Side-chain choices in a nanobody against an Acidobacteriota Tat protein

The surface this nanobody covers is mostly helical, with hydrophobic side chains lying among charged ones. It belongs to a protein annotated as transcriptional initiation protein Tat, from an Acidobacteriota bacterium, and the sequence shown may be a single domain.

Target: MSELSRRRMLKVLGTAPAAAAVSFQPGTVQAYLAERAQAAAATPYARRFFTEHEFATVMVLADMIIPRDDRSGSATDSGAHEFIDYIVAEQPERQTRIRGGLAWLDAECLRRFDRRFVDCADAERRQVLDDIAWPAKARPEMSHGVRFFSEMRDLVATGFWSSRMGVEDLGYMGNRPTTWEGPPREVLEKLGL

Starting nanobody: QVQLVESGGGLVQPGGSLRLSCAASGFTFSSYFMNWYRQVPGQGLEWVTSILRFDVILYADSVKGRFTVSRDNPKSTVSLQMNSLKPEDTGVYYCMAILARDLDTEHWGQGTQVTVSS

Structure prediction before any mutation:
Amino acid sequence: MSELSRRRMLKVLGTAPAAAAVSFQPGTVQAYLAERAQAAAATPYARRFFTEHEFATVMVLADMIIPRDDRSGSATDSGAHEFIDYIVAEQPERQTRIRGGLAWLDAECLRRFDRRFVDCADAERRQVLDDIAWPAKARPEMSHGVRFFSEMRDLVATGFWSSRMGVEDLGYMGNRPTTWEGPPREVLEKLGL
Amino acid sequence: QVQLVESGGGLVQPGGSLRLSCAASGFTFSSYFMNWYRQVPGQGLEWVTSILRFDVILYADSVKGRFTVSRDNPKSTVSLQMNSLKPEDTGVYYCMAILARDLDTEHWGQGTQVTVSS
């Protein structure tokens, strides 16, 4: 399975057209999102890829990347950490890279503070993340951390925006009346208002 | 300079189809979440669909099963296939790009008019 995409594998198998047509939509991620939206309050998420420690580390990272604010909850309030566990479980090409990145993060925190990332103070965590958050500024020895953090930010953002909480924010962006709005008025006026 | 340019709008009968396109330039297209919004005259924007990363596609309930979004990262385009169009789908459709790593960075297109009327 990991060497072929699920879509290509299903296509190659050549099953009945009605079943194949229904099954071949990009539905693995979509099926997960639909299931979580339907069952989120009643059915706890069960980890599929991360160890307990790795999952806790992802939760702390996710909330530092998208913290709670006045408009919305945090990344973990949205279930982004569960989305990440699901995606990495389903996409084997990411597994070694992500696990290695989490291990690198712990090794760096142990080197600096004699503690794993989850056990560091918030200021200590921020020091490490600041060293890997800007690719143009990072020292060469931090390059592994930079690539890991960039991928983690993408995963967290995707998990957040794919949640019901994130979808509500997408709607809010289009309808904000005062401070953060949709297209600039100049653009709307040029379109023949 | 960042640009998003929508095209493919027009006048169509109820039950008809249109395909919108949004051409992007001036940024690393594959790093962005791509979105479609629509505006009914005199009202705010309504979110229609988003195509994110990691194969994630989201639809507003009002368009599920009728609209299909896709992206072509090599050509820096996002497309919206709209089938079974209804009068309430009438509006100006805007393409919007938001950076996945920086959720506050956004770019908007000029829009394309879609009119569903007999």

All structures and outcomes here are computed, and no experiment backs them. Residues are numbered sequentially along each chain, without an antibody scheme.

The binder meets the target through all three CDR loops and through framework residues such as Tyr37, Leu45 and Trp47. Each round makes one substitution in the best design so far and is judged against it. A substitution is carried forward only if it improves the prediction.

Round 1. Arg53 to Lys changes a CDR2 residue that lies against the target's Asp154 and forms a salt bridge with it. In silico, the substitution should raise affinity for the target, and it is carried forward. Lysine keeps the positive charge and both interactions. The pose shifts, costing the binder a hydrogen bond from Tyr37 and a contact from Ile98, so the contacts do not explain the gain.

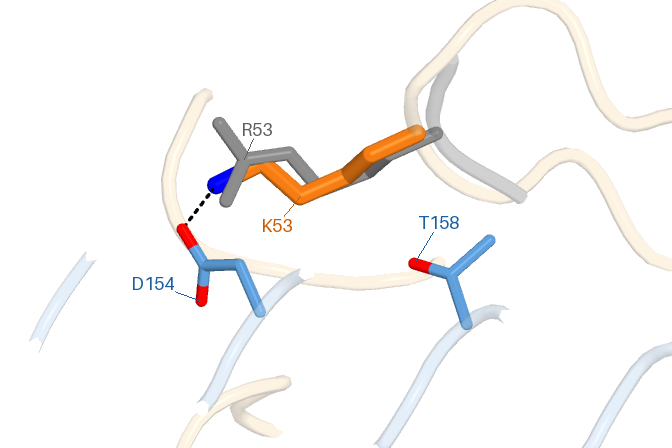
Arg53 to Lys, with the old side chain in gray, the new one in orange and the target's Asp154 and Thr158 in blue. Throughout, dashed lines are the polar contacts of just the one model drawn; the text goes by what most predictions agree on, which may be fewer bonds.

Round 2. Phe33 to Pro replaces a CDR1 ring that rests on the target's Ala157, Thr158 and Trp161. With proline, the predicted affinity falls sharply, and Phe33 stays. No reliable binding arrangement emerges. The broad aromatic face is probably needed to cover this stretch of helix, and proline may also strain the backbone.

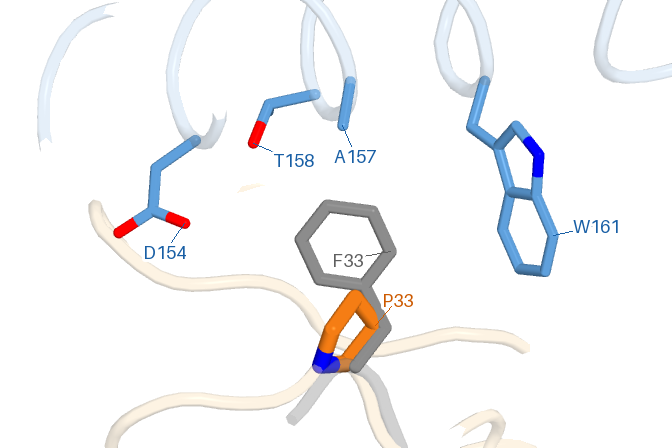
Phe33 to Pro, laid onto the earlier pose, with target residues Asp154, Ala157, Thr158 and Trp161.

Round 3. Val56 to Ile adds one carbon to a CDR2 side chain that touches the target's Val29, Leu33, Phe83 and Thr158. Modelled affinity following the substitution turns out lower, so valine remains. In a shifted pose, isoleucine keeps the three hydrophobic partners but trades Thr158 for Ser162. The site seems to fit valine closely enough that extra bulk displaces the loop.

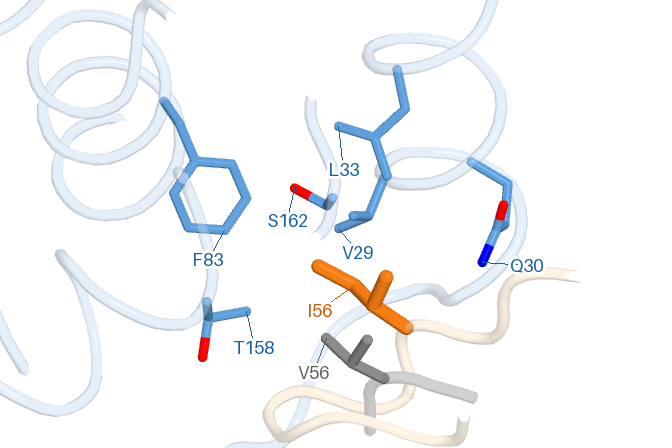
Val56 to Ile among target residues Val29, Leu33, Phe83, Thr158 and Ser162.

Round 4. Ser50 to Phe puts a ring at a CDR2 position that has no steady contact with the target. Introduced into the binder, it gives a predicted affinity that is severely compromised, and it is dropped. The model cannot place the variant with confidence. A position without contacts need not have room to spare, and a large side chain here may crowd its neighbors.

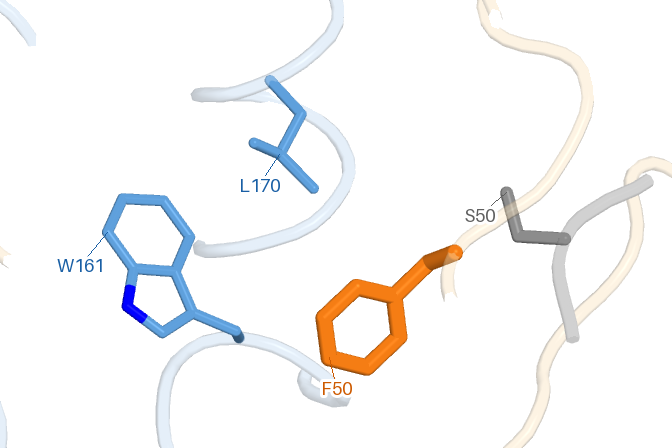
Ser50 to Phe, with the target's Trp161 and Leu170.

Round 5. Asp55 to Gly removes an acidic side chain from a CDR2 residue that has a backbone hydrogen bond with the target's Gln30. In silico, this should raise affinity, and Gly55 joins Lys53 in the best design so far. Glycine only grazes the target's Val29, but the pose shifts. The binder's Tyr37 regains its hydrogen bond to the backbone of target Leu170, and its Phe33 trades target Thr158 for Asp154. The binder's Arg101 also moves away from the like charge of target Arg153. Glycine's small size and flexible backbone plausibly allow this reseating.

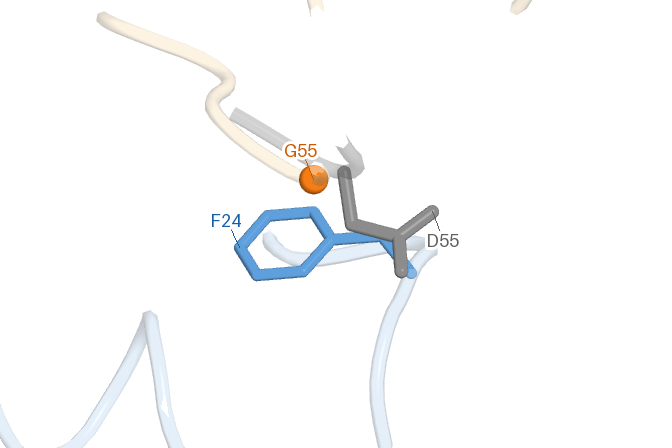
Asp55 to Gly, with the old binder laid onto the new pose and the target's Phe24 drawn.

Round 6. Phe54 to Ser alters a CDR2 residue nested among the target's Ile87, Arg94, Asp154, Leu155 and Thr158. With serine, the computed affinity falls steeply, so phenylalanine is retained. The pose moves, and serine touches the target's Phe24 in place of the old partners. A small polar group probably cannot fill the pocket that the ring occupies.

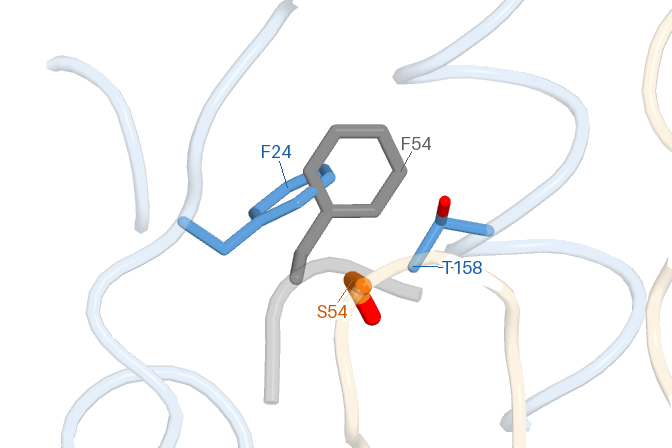
Phe54 to Ser, with the old binder laid onto the new pose and the target's Phe24 and Thr158 drawn.

Round 7. Glu106 to Tyr replaces a CDR3 residue that forms a salt bridge with the target's Arg176. Predicted affinity following the substitution turns out lower, and glutamate stays. Tyrosine lies against the target's Met173 and Pro177, while the shifted pose separates the binder's Arg101 from target Ile66. The new packing apparently does not repay the lost charge pair.

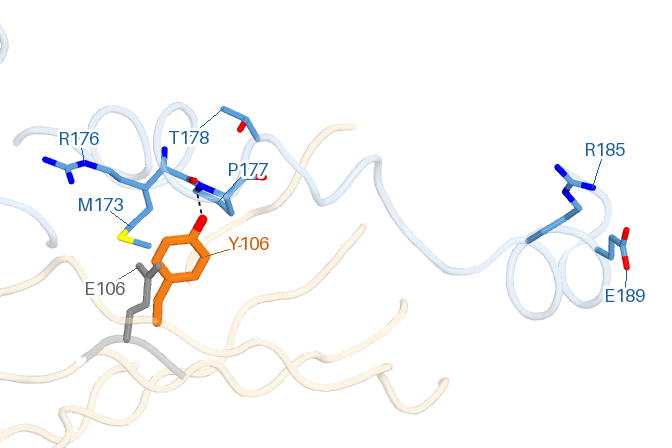
Glu106 to Tyr near target residues Met173, Arg176 and Pro177.

Round 8. Phe33 to Gln returns to the CDR1 ring, which now contacts the target's Asp154, Ala157 and Trp161. Introduced into the binder, glutamine gives a modelled affinity that is badly compromised, and it is set aside. As with proline, no dependable pose is found. Glutamine places no special restraint on the backbone, so the missing ring is the likelier common cause.

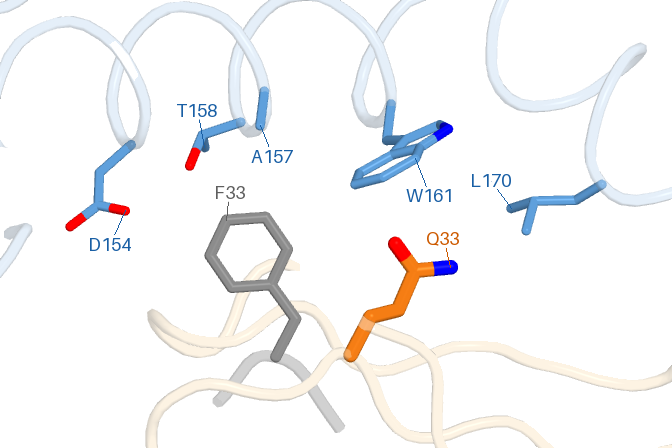
Phe33 to Gln, with target residues Asp154, Ala157, Thr158 and Trp161.

Round 9. Leu58 to Pro changes a residue at the end of CDR2 that leans on the target's Trp161 and Ser162. In silico, this should lower affinity greatly, so leucine is kept. The variant's placement on the target is uncertain. Proline has less hydrophobic reach and lacks a backbone NH, and either could matter here.

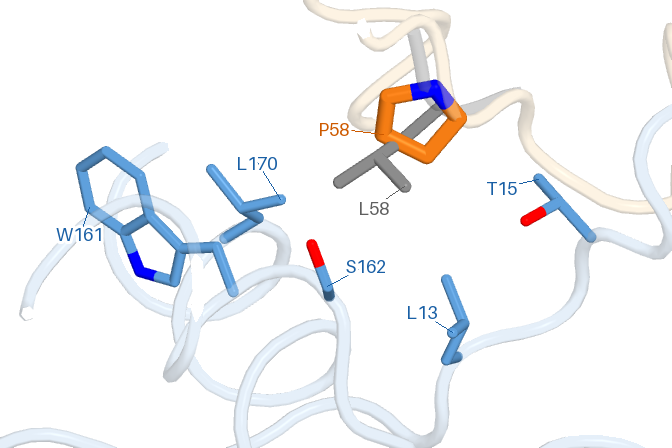
Leu58 to Pro, laid onto the earlier pose, with target residues Trp161, Ser162 and Leu170.

Round 10. Ala100 to Leu enlarges a CDR3 residue that sits against the target's Arg153. With leucine, the expected affinity falls a long way, and alanine remains. The prediction yields no trustworthy complex. A methyl group may be about all that fits between this loop and the target's helix.

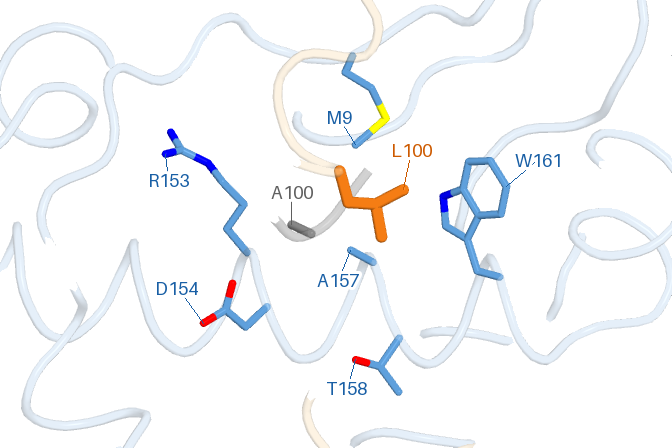
Ala100 to Leu near target residues Arg153, Asp154, Ala157 and Trp161.

Round 11. Leu52 to Gly deletes a CDR2 side chain that covers the target's Thr158 and Trp161. Computed affinity following the substitution turns out far lower, so Leu52 stays. The variant settles into no convincing pose. Glycine presumably leaves a gap in the hydrophobic core of the interface, and it may loosen the loop as well.

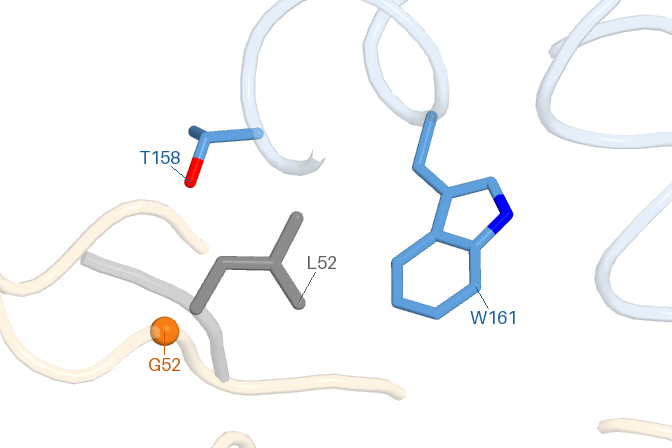
Leu52 to Gly, laid onto the earlier pose, with the target's Thr158 and Trp161.

Round 12. Gly55 to Arg places a long, positive side chain where CDR2 just brushes the target's Val29. Introduced into the binder, arginine gives a predicted affinity that is heavily compromised, and glycine is retained. Arginine makes only glancing contact with the target's Gln91, and the pose shifts, costing the binder contacts from Phe33, Ala100 and Arg101. Since glycine outperforms both an acid and a base, size or backbone freedom probably matters more than the sign of the charge.

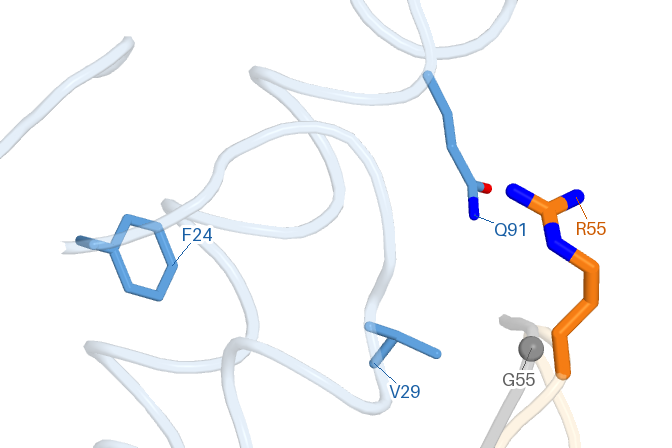
Gly55 to Arg, with target residues Phe24, Val29 and Gln91.

Round 13. Arg101 to Ser shortens a CDR3 residue that now lies along the target's Ile66, Phe160 and Trp161 and forms a salt bridge with its Asp169. In silico, this should lower affinity, so arginine stays. Serine scarcely reaches the target's Arg153, and in the shifted pose the binder's Tyr37 loses its hydrogen bond. Arginine likely contributes both a long packing surface and a charged tip, and serine offers neither.

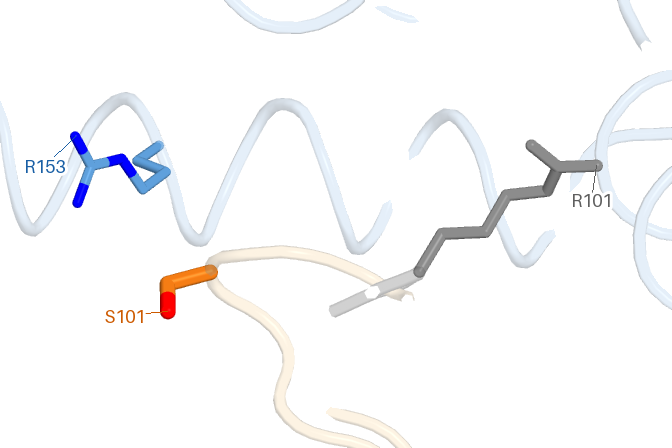
Arg101 to Ser, with the old binder laid onto the new pose and the target's Arg153 drawn.

Round 14. Phe54 to Trp offers a larger ring to the pocket formed by the target's Ile87, Arg94, Asp154, Leu155 and Thr158. With tryptophan, the modelled affinity falls sharply, and the substitution is discarded. Like serine, it ends up against the target's Phe24, and the binder's Val56 comes away from target Leu33 and Phe83. Aromatic character alone seems insufficient, as the ring must also be the right size.

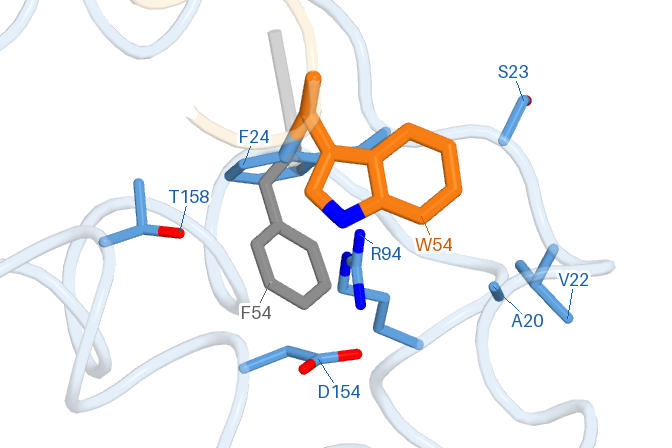
Phe54 to Trp, with target residues Phe24, Arg94, Asp154 and Thr158.

Round 15. Glu106 to Gln keeps the shape but removes the charge of the CDR3 residue paired with the target's Arg176. Predicted affinity following the substitution turns out lower, so glutamate is kept. Glutamine only skims the target's Met173, and as the pose shifts the binder's Arg101 loses its salt bridge to target Asp169. Together with the tyrosine result, this suggests that the negative charge helps hold CDR3 in place.

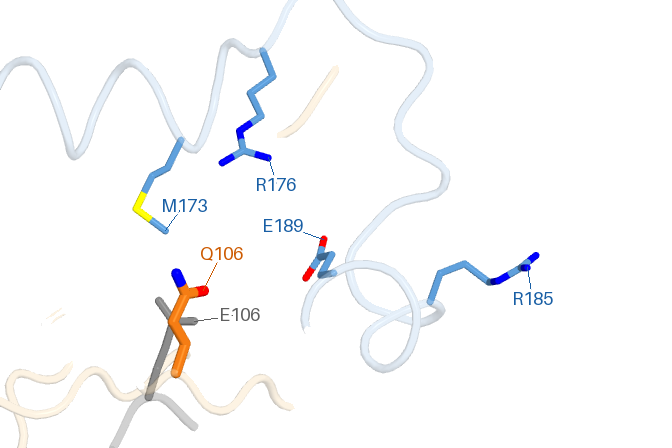
Glu106 to Gln near target residues Met173, Arg176, Arg185 and Glu189.

Round 16. Phe54 to Glu puts an acid in place of the ring held by the target's Ile87, Arg94, Asp154, Leu155 and Thr158. Introduced into the binder, it gives a computed affinity that is severely compromised, and Phe54 remains. The binder adopts a different pose, with glutamate in faint contact with the target's Ser23 and Phe24. Although the pocket has charged residues, it appears to select for a hydrophobic group of phenylalanine's size.

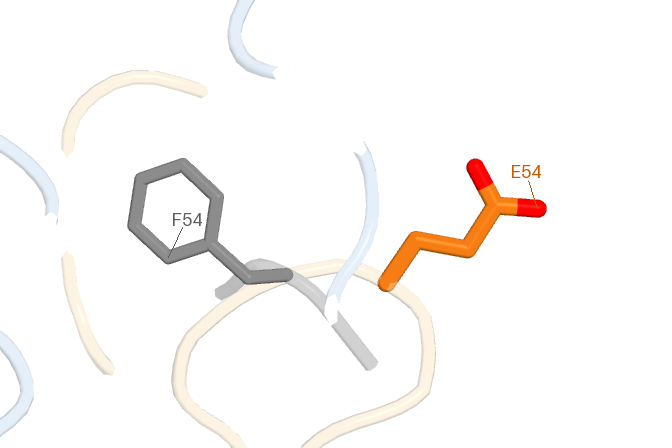
Phe54 to Glu, with the old binder laid onto the new pose and no target residue close enough to draw.

Round 17. Ser50 to Leu enlarges a CDR2 residue that is now in marginal contact with the target's Leu170. In silico, this should lower affinity greatly, and serine stays. As with phenylalanine, the model finds no secure pose. Both replacements are bulky and hydrophobic, which points to limited space or a role for the serine hydroxyl.

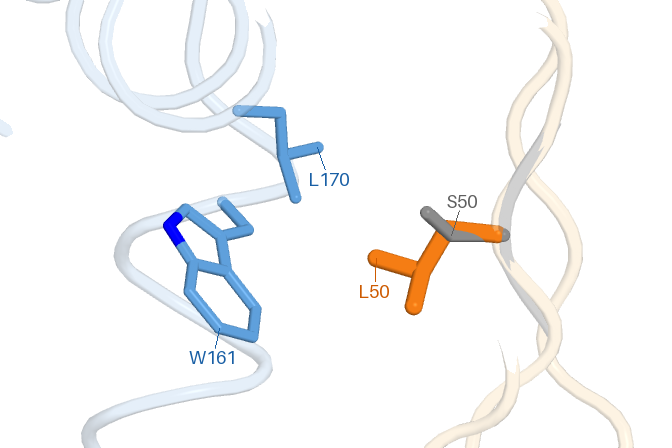
Ser50 to Leu, laid onto the earlier pose, with the target's Trp161 and Leu170.

The best design overall is that of round 5, carrying Arg53 to Lys and Asp55 to Gly. It is predicted to bind far better than the starting nanobody, and its interface is modelled with confidence.

Final nanobody: QVQLVESGGGLVQPGGSLRLSCAASGFTFSSYFMNWYRQVPGQGLEWVTSILKFGVILYADSVKGRFTVSRDNPKSTVSLQMNSLKPEDTGVYYCMAILARDLDTEHWGQGTQVTVSS

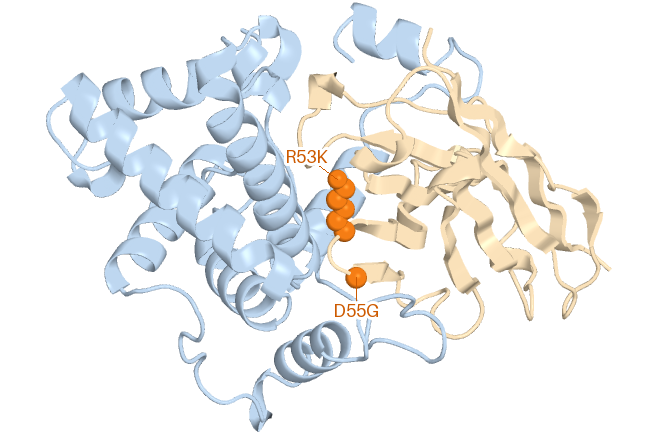
The final complex, with the target in pale blue, the binder in pale orange and the positions that differ from the start as orange spheres.

The predictions favor a closely fitted hydrophobic center along the target's helix from Asp154 to Ser162. On the binder, that means phenylalanine at 54 in the pocket by target Ile87 and Leu155, and valine at 56 against target Leu33 and Phe83. The binder's Phe33, Leu52 and Leu58 gather around target Trp161. Its framework residues Tyr37, Leu45 and Trp47 also meet the target, though no round tests them.

Around this center, the predictions favor complementary charges: binder Lys53 with target Asp154, binder Arg101 with target Asp169, and binder Glu106 with target Arg176. They also favor small binder residues at 50, 55 and 100, namely serine, glycine and alanine. The changes to avoid are added bulk at those positions or at 56, loss of the ring at 33 or the side chain at 52, and proline at 58. So are neutral residues at 101 or 106, and a smaller, larger or charged residue at 54.